Substitutions in a minibinder against neurotrophin 4

This site on neurotrophin 4 from Neopterygii offers a binder exposed aliphatic and aromatic side chains on strands and on a leucine-rich helix, with charged residues close by. The chemical problem is to cover the nonpolar surface while leaving nearby charges and backbone groups with a partner or with water.

Target sequence: PRVLFSPSPSPPDHPPLLLLLEAGLLTEEEEEEEEEEEERKDQGRAAARGGDGSVCESVSEWVTDKKTAIDNHGRTVAVLPEVQTQTGPLKQYFYETRCRPAGGAPGSAGGAGLSGGACLGVDKRQWVSECKPKQSFVRALTTDANKKKGWRWIRIDTSCVCVLLSRASRN

Starting binder, 68 residues: GRLRYNLRRLLRIAERNKDDDAELFMNFKPLDKKGRRLRIMVYFVSVDNVRTHIYDVDEEGIRLIGKQ

Structure prediction before any mutation:
């Protein structure tokens, strides 16, 4: 899941455990890197690289300051920042994946594969295409307008996908 | 005996231990540089309460370290 409860005021430098497990990025792929990789001094970024043959670039990050969200009934709910335990608070963090923003240097080959831009490698004569965020529901601890705490399904960004529309034919 | 298998097995153990009014969350900390040994914090979070079970997991198996 993409929701984390953590005692740390800082988010992890790696994706959620279950995403790592599903992506096959745990140990079985690391058995090959032993001698050469141990000489690297950096901590390594654990973020999965987007673009596994994909036509849209994505960026993933932990969101630590989500205040509000939209639930599965279309209502705005407040996100609880933390829960209390015997040993202190656990912060509620969300791992979101969005389209990479167009960081627009003028005159560069901008836009393709980026948020709102055309998808990479798509035949423009046949298709209008756009990279757009895709949302999914996650279970989060929230309060409603009446300040009732509860587990609610809220929408978060979980991928960047190519949406294709054929070019309209004229009658 | 692989880490992935043991992590999936831990998830099933955790789901059996979950209260009806709680949601299950997991956090982890690597215990070695290669990530072959992990400490897993399993949180059972309800509106008013959090239970925590702590495990160490590696390719050899699952070991319960403690409950909070």
């Amino acid at each position: 899941p993409r929701v984390l409860f953590s005692p740390s005021p800082s988010p992890p430098d790696h994706p959620p455990l279950l995403l790592l497990l599903e992506a096959g990025l745990l140990t079985e792929e690391e058995e090959e890197e032993e001698e050469e990789e141990e000489e690297r001094k950096d901590q390594g970024r654990a973020a999965a690289r987007g673009g596994d043959g994909s036509v849209c670039e994505s960026v993933s990050e932990w969101v630590t300051d989500k205040k509000t969200a939209i639930d599965n009934h279309g209502r705005t709910v407040a996100v609880l920042p933390e829960v209390q335990t015997q040993t202190g608070p656990l912060k509620q963090y969300f791992y979101e994946t969005r389209c990479r923003p167009a960081g627009g240097a003028p005159g560069s080959a901008g836009g393709a594969g980026l948020s709102g831009g055309a998808c990479l490698g798509v035949d423009k004569r046949q298709w209008v295409s756009e990279c757009k965020p895709k949302q999914s529901f996650v279970r989060a601890l929230t309060t409603d307008a009446n300040k009732k705490k509860g587990w609610r399904w809220i929408r978060i960004d979980t991928s960047c996908v190519c949406v294709l529309l054929s070019r309209a034919s004229r009658n | 005996g692989r880490l992935r298998y043991n992590l999936r097995r831990l998830l099933r153990i955790a789901e059996r231990n979950k209260d009806d009014d709680a949601e299950l969350f997991m956090n982890f900390k690597p215990l070695d540089k290669k990530g072959r040994r992990l400490r897993i914090m399993v949180y059972f979070v309800s509106v008013d309460n959090v239970r925590t079970h702590i495990y160490d997991v590696d390719e050899e198996g699952i070991r319960l370290i403690g409950k909070q």

All structures and effects on binding here come from computation rather than measurement.

In the starting design, which is the first baseline, binder R4 and L7 lie against the target's helix. Binder F25, Y43, V45 and V50 meet nonpolar strand residues, and binder E23 forms a salt bridge with target R139. Each candidate is built on the baseline and replaces it only if predicted binding improves.

The first candidate changes N to T at position 27 and Q to M at position 68. Predicted binding is reduced. On the binder's first strand, T27 touches target L4 as asparagine did, while M68, on the fourth strand, firms up a glancing contact with target T87. Binder Y43, however, loses target F5, which may outweigh that gain. The baseline stays.

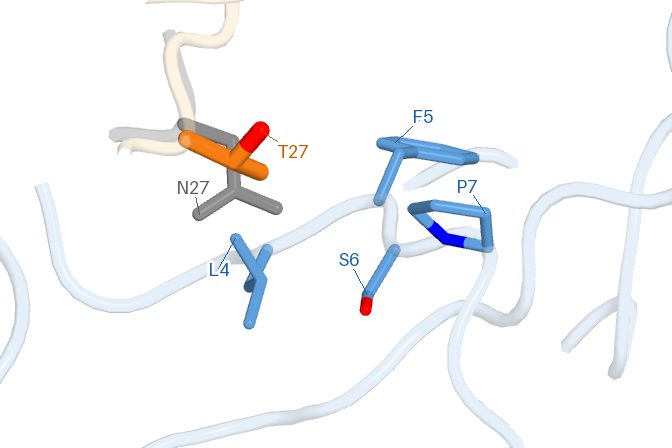
N to T at binder position 27 near target L4 and F5, with the old side chain gray, the new one orange and target residues blue. The close-ups each come from a single predicted structure, whose polar contacts are dashed; a bond that most other predictions lack is treated as absent in the text.

Next come K to R at position 34 and V to L at position 45. The modelled interaction gets weaker, with no reliable pose, and both are dropped. Binder K34, in a loop, only grazes target T27 and E30, whereas V45, on the second strand, sits against target V83 and W151 and hydrogen-bonds to the W151 backbone. Leucine may fit this spot poorly, though the new contacts are unknown.

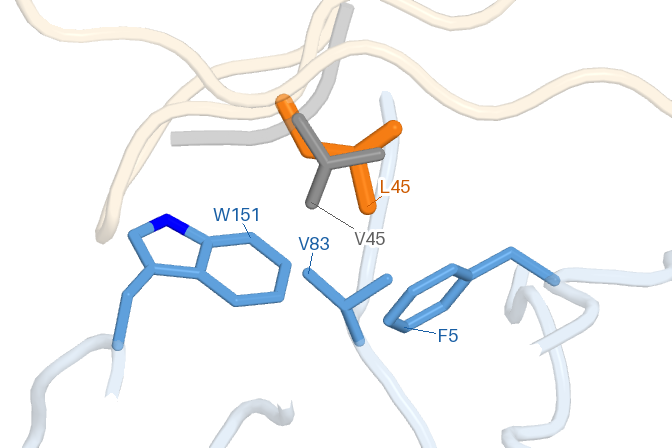
V to L at binder position 45, with target F5, V83 and W151.

With R to Q at position 4 and D to P at position 20, predicted binding is improved. In the binder's helix, Q4 rests on target L21 just as arginine did, and loop position 20 has no lasting target contact either way. The contacts do not explain the gain. Proline might stiffen the loop, or a neutral residue might sit more comfortably beside leucine. Q4 and P20 both enter the baseline.

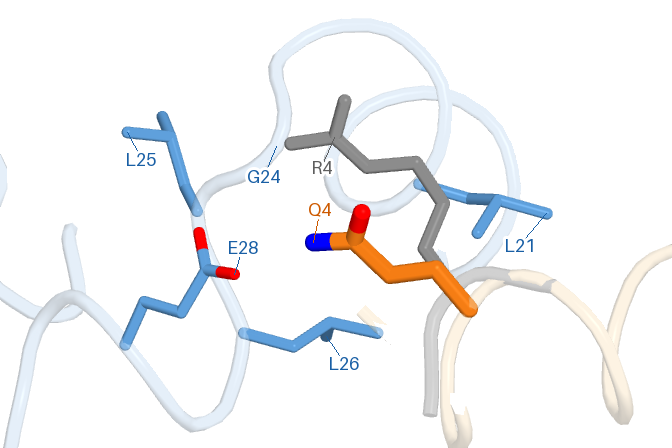
R to Q at binder position 4, with target L21, L25 and L26.

Changing G to S at position 1 and K to P at position 34 leaves predicted binding essentially unchanged. Position 1 stays clear of the target. In the baseline, binder K34 forms a salt bridge with target E34, and proline trades this for a faint touch on target E28. That exposed ion pair seems to be worth little. Neither substitution is kept.

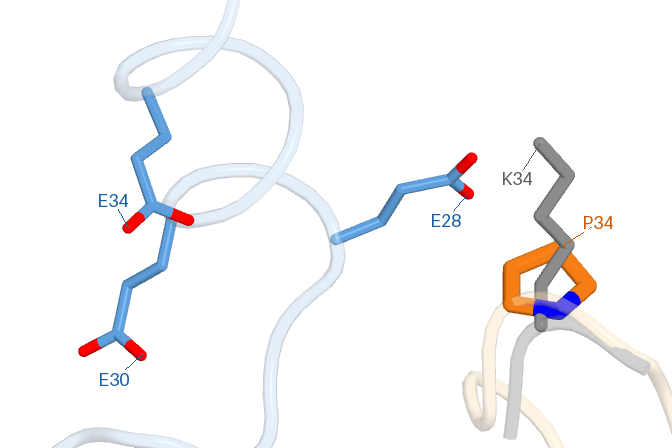
K to P at binder position 34, with target E28, E30 and E34.

The next candidate has Q to R at position 4 and V to S at position 50. The modelled interaction gets much weaker. Binder R4 stays on target L21 and adds a hydrogen bond to its backbone. On the third strand, S50 keeps target T85 and gains a backbone hydrogen bond to target Q86, but loses valine's contact with target V83, and the pose shifts. The new polar bonds probably cannot repay the lost nonpolar packing, so the baseline stands.

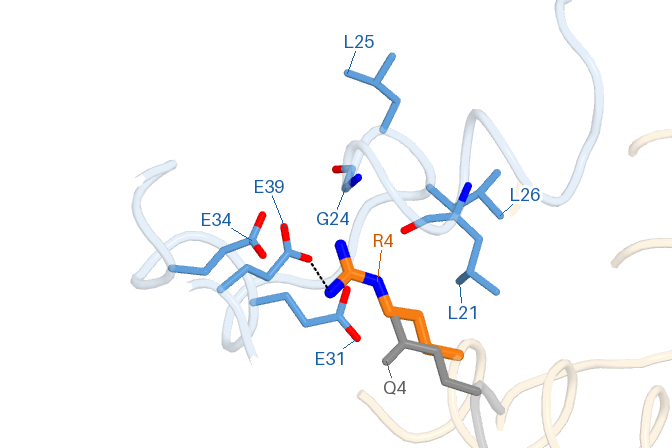
Q to R at binder position 4, with target L21, L25 and L26.

R to K at position 36, together with V to F at position 45, reduces predicted binding. Loop residue K36 finds a salt bridge with target E29 that arginine lacked. Binder F45 keeps valine's baseline contacts with target F5 and W151 and adds target V83 and L90, but the backbone hydrogen bond to W151 goes, and binder V50 loses V83. The ring may crowd its neighbour, which would fit the earlier result with leucine. The pair is discarded.

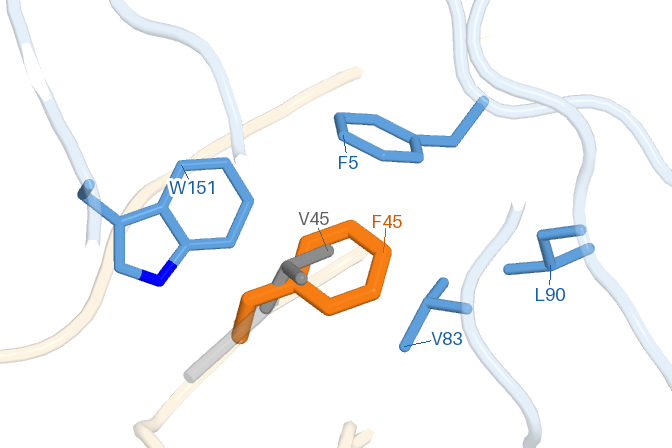
V to F at binder position 45, with target F5, V83, L90 and W151.

After G to H at position 1 and L to F at position 7, the modelled interaction is weaker. Binder H1 now brushes target T27. In the helix, F7 reaches target L17 and L18 as well as L21, which leucine already covers, while binder V45 comes off target F5. Extra bulk at the helix may disturb the fit along the strands. L7 remains.

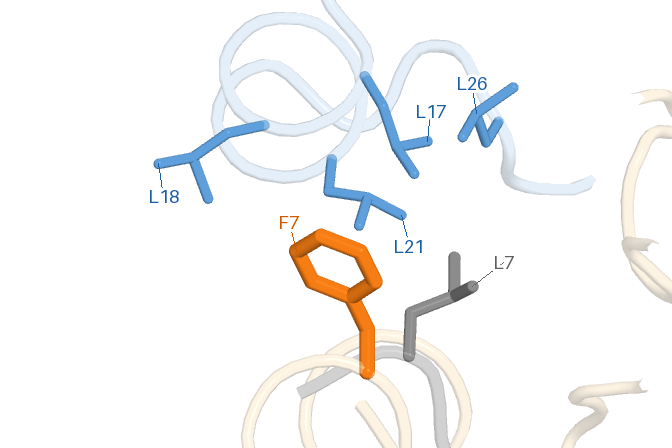
L to F at binder position 7, with target L17, L18 and L21.

Another candidate makes E to Y at position 23 and F to Y at position 25, both on the first strand. Predicted binding is greatly reduced, and the placement of the binder becomes uncertain. In the baseline, binder E23 lies against target W151 and pairs with target R139, while F25 sits among target V3, F5 and W151. One tyrosine removes the countercharge and the other would bring a hydroxyl into nonpolar surroundings. Either could be costly, and neither is kept.

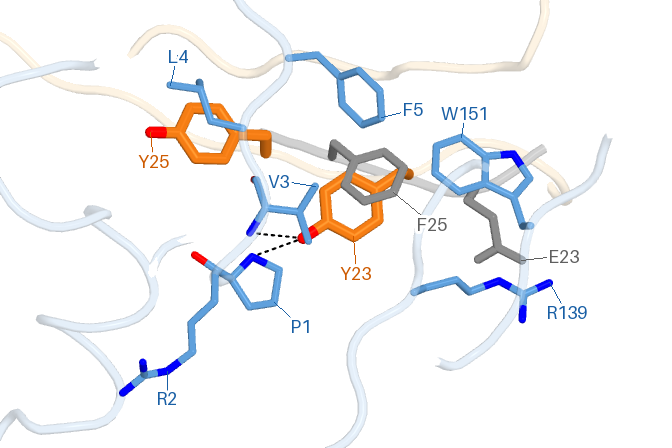
E to Y at binder position 23 and F to Y at position 25, with target V3, F5, R139 and W151.

With Y to E at position 43 and Q to H at position 68, the modelled interaction gets far weaker. Binder Y43, on the second strand, spans target F5 and L90. Glutamate keeps only F5, with binder V50 picking up L90, and H68 loses the slight touch on target T87. Partly burying a carboxylate in place of a ring is the likely penalty. The baseline holds.

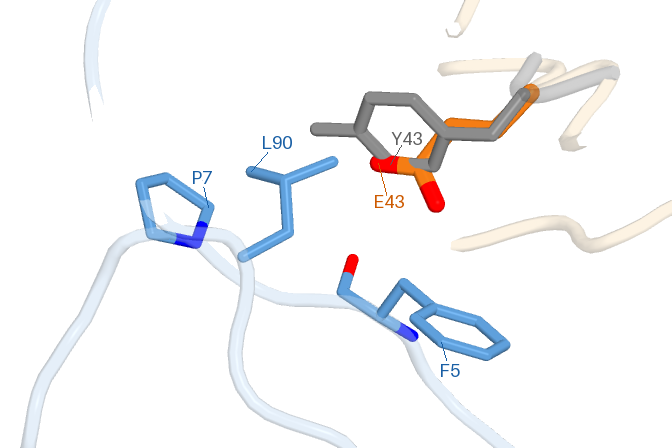
Y to E at binder position 43, with target F5, P7 and L90.

Pairing L to K at position 7 with Y to E at position 43 sharply reduces predicted binding. No dependable pose emerges, so only the old contacts are known: binder L7 on target L21, and Y43 on target F5 and L90. Both substitutions put a charge against nonpolar surface, but lysine's own share of the loss is unclear. Both are set aside.

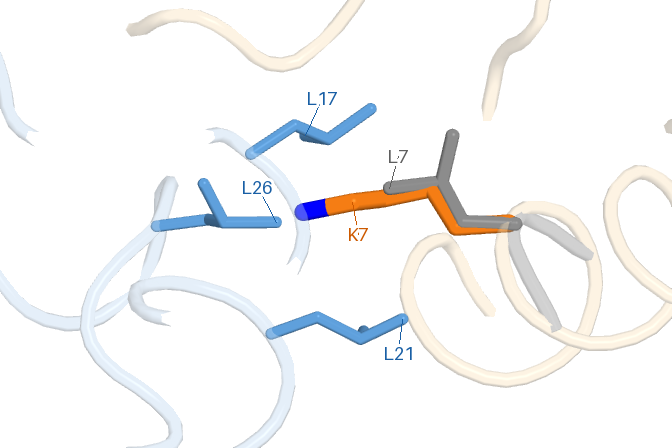
L to K at binder position 7, laid onto the earlier design's pose, with target L17, L21 and L26.

E to L at position 23 and F to T at position 25 come next. The modelled interaction is much weaker. Binder L23 touches target F5 and W151, but the salt bridge to target R139 is gone. T25 keeps F5 and hydrogen-bonds to the backbone of target V3, giving up the ring's packing on V3 and W151. New contacts from binder D21 to the W151 backbone and from binder V50 to target L90 apparently fail to compensate. The baseline is retained.

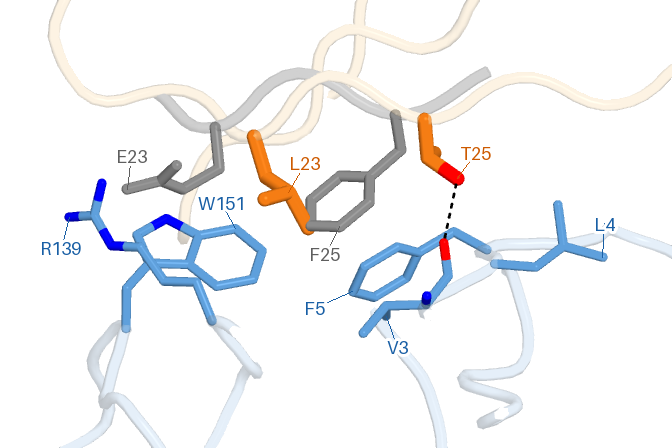
E to L at binder position 23 and F to T at position 25, with target V3, F5, R139 and W151.

When F to T at position 25 accompanies M to L at position 26, predicted binding is reduced. Binder T25 makes the same exchange as before. Its neighbour L26 settles on target L18, where methionine only skims target L4 and L17. Binder L7 also gains target L26, and binder L11 gains target L18. This added helix packing may not make up for the missing ring. Neither substitution carries forward.

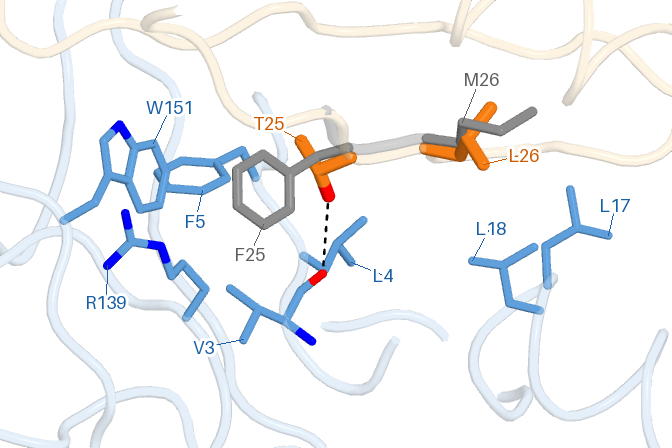
F to T at binder position 25 and M to L at position 26, with target V3, F5, L18 and W151.

Combining Q to R at position 4 with F to T at position 25 weakens the modelled interaction. Binder R4 retains glutamine's contact with target L21. T25 touches target F5 and hydrogen-bonds to the backbone of both V3 and F5, but no longer reaches target W151. Threonine seems too small to cover this patch, although arginine may contribute to the loss. Q4 and F25 stay.

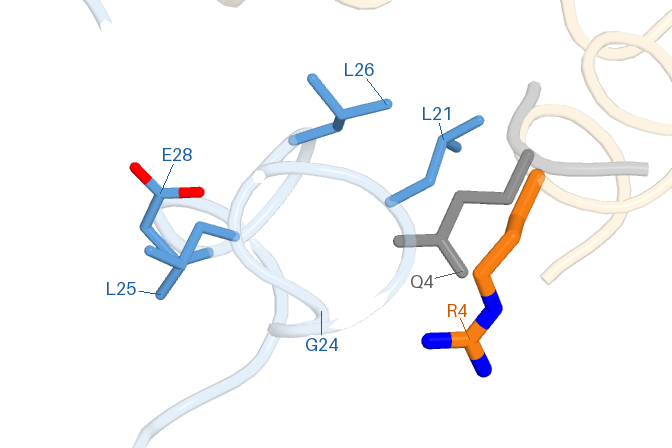
Q to R at binder position 4, with target L21, L25 and L26.

The next substitutions are N to D at position 27 and R to K at position 36. Predicted binding is reduced. Binder D27 still touches target L4, and K36, like arginine, has no stable partner this time. Binder L11 and M26 gain target L18 and L17, respectively, so lost contacts are not the explanation. A charge beside L4 may be harder to accommodate than an amide. The baseline does not move.

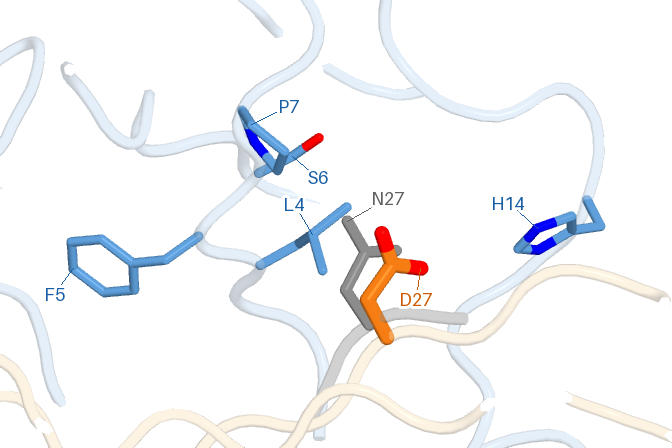
N to D at binder position 27, with target L4, F5 and S6.

With E to Q at position 23 and R to H at position 36, the modelled interaction gets weaker. Position 36 remains off the target, and binder M26 gains target L17. Binder Q23 preserves the packing on target R139 and W151 but cannot form the salt bridge. Since glutamine is so close to glutamate in shape, the charge itself probably matters. The pair is dropped.

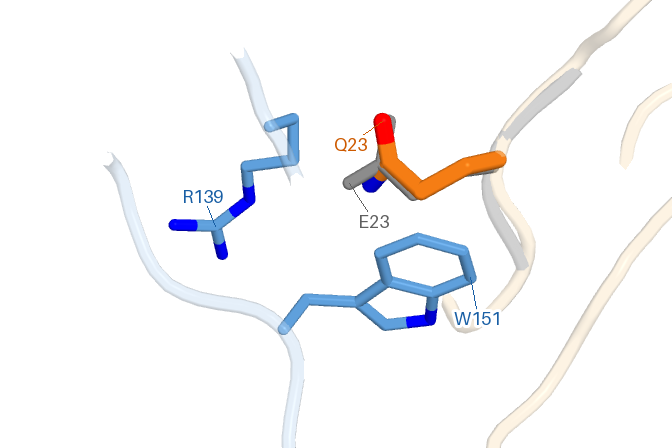
E to Q at binder position 23, with target R139 and W151.

N to E at position 17 and F to H at position 28 together improve predicted binding. Helix position 17 has no persistent target contact before or after. On the first strand, H28 keeps target H14 and L17 but lets go of target L20, and binder R36 gains a salt bridge to target E32. A smaller, more polar ring may suit a spot beside the target's histidine, though the contacts leave the cause open. E17 and H28 join the baseline.

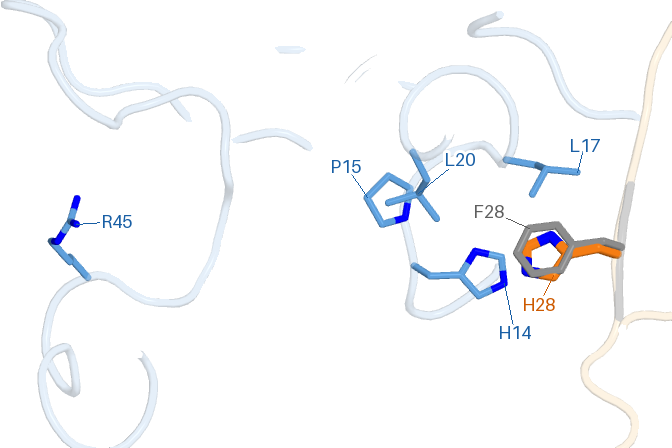
F to H at binder position 28, with target H14, P15, L17 and L20.

On this baseline, L to F at position 11 and F to T at position 25 greatly reduce predicted binding. In the helix, F11 presses on target L18, which leucine only grazes. Binder T25 again keeps target F5 and bonds to the target V3 backbone while losing the packing on V3 and W151. Binder Y43 also loses F5, and the R36 salt bridge disappears. Once more, added helix contact does not seem to offset a thinner aromatic cluster. Neither is kept.

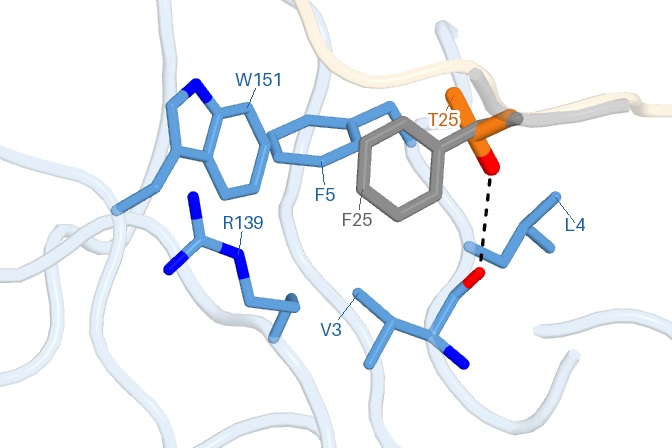
F to T at binder position 25, with target V3, F5 and W151.

With I to V at position 40 and V to L at position 47, the modelled interaction gets stronger. On the second strand, V40 makes proper contact with target L17, which isoleucine only brushes. In the following loop, L47 keeps target K149, adds target G150 and forms a backbone hydrogen bond to K149. Binder H28 gains a backbone hydrogen bond to target H14, while the R36 salt bridge and the bond from binder V45 to the target W151 backbone are lost. The binder may seat better overall, with the credit undivided between the two substitutions. Both are kept.

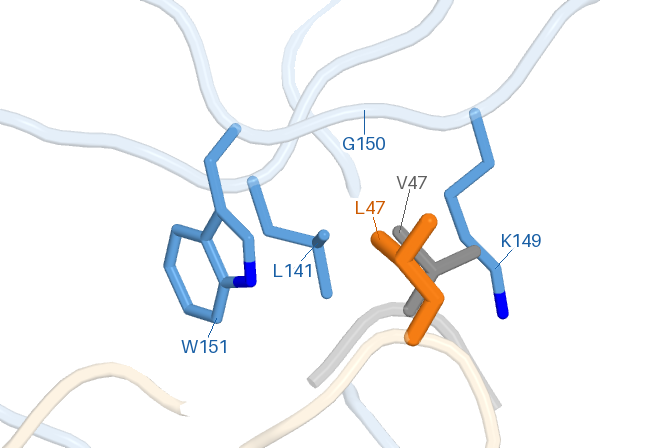
V to L at binder position 47, with target L141, K149, G150 and W151.

This candidate is the best design overall, carrying Q4, E17, P20, H28, V40 and L47. Its predicted binding is greatly improved over the start, and its interface is modelled with confidence.

Final binder: GRLQYNLRRLLRIAEREKDPDAELFMNHKPLDKKGRRLRVMVYFVSLDNVRTHIYDVDEEGIRLIGKQ

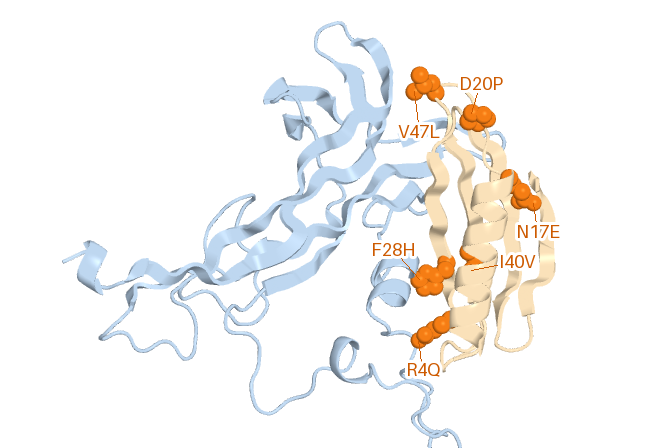
The final complex, with the target pale blue, the binder pale orange and side chains that differ from the start as orange spheres.

For this target, the predictions favor a nonpolar core with a charged partner at its edge. Binder F25 covers target V3, F5 and W151, and binder Y43 covers target F5 and L90, so both positions appear to need their rings. Compact valines suit binder positions 45 and 50 beside target V83, and glutamate at 23 answers target R139. Against the target's helix and the loop before it, the favored binder residues are Q4, L7, H28 and V40, supported by R8 and M26. Neutral N27 lies on target L4, and binder L47 meets target K149 and G150.

The predictions disfavor threonine or tyrosine at binder position 25, loss of the charge at 23, new charges at 7, 27 or 43, serine at 50, and extra bulk at 7 or 45. Because every substitution comes paired with another, these preferences are inferences. Peripheral salt bridges and added contacts are poor guides to predicted binding when they come at the expense of the core.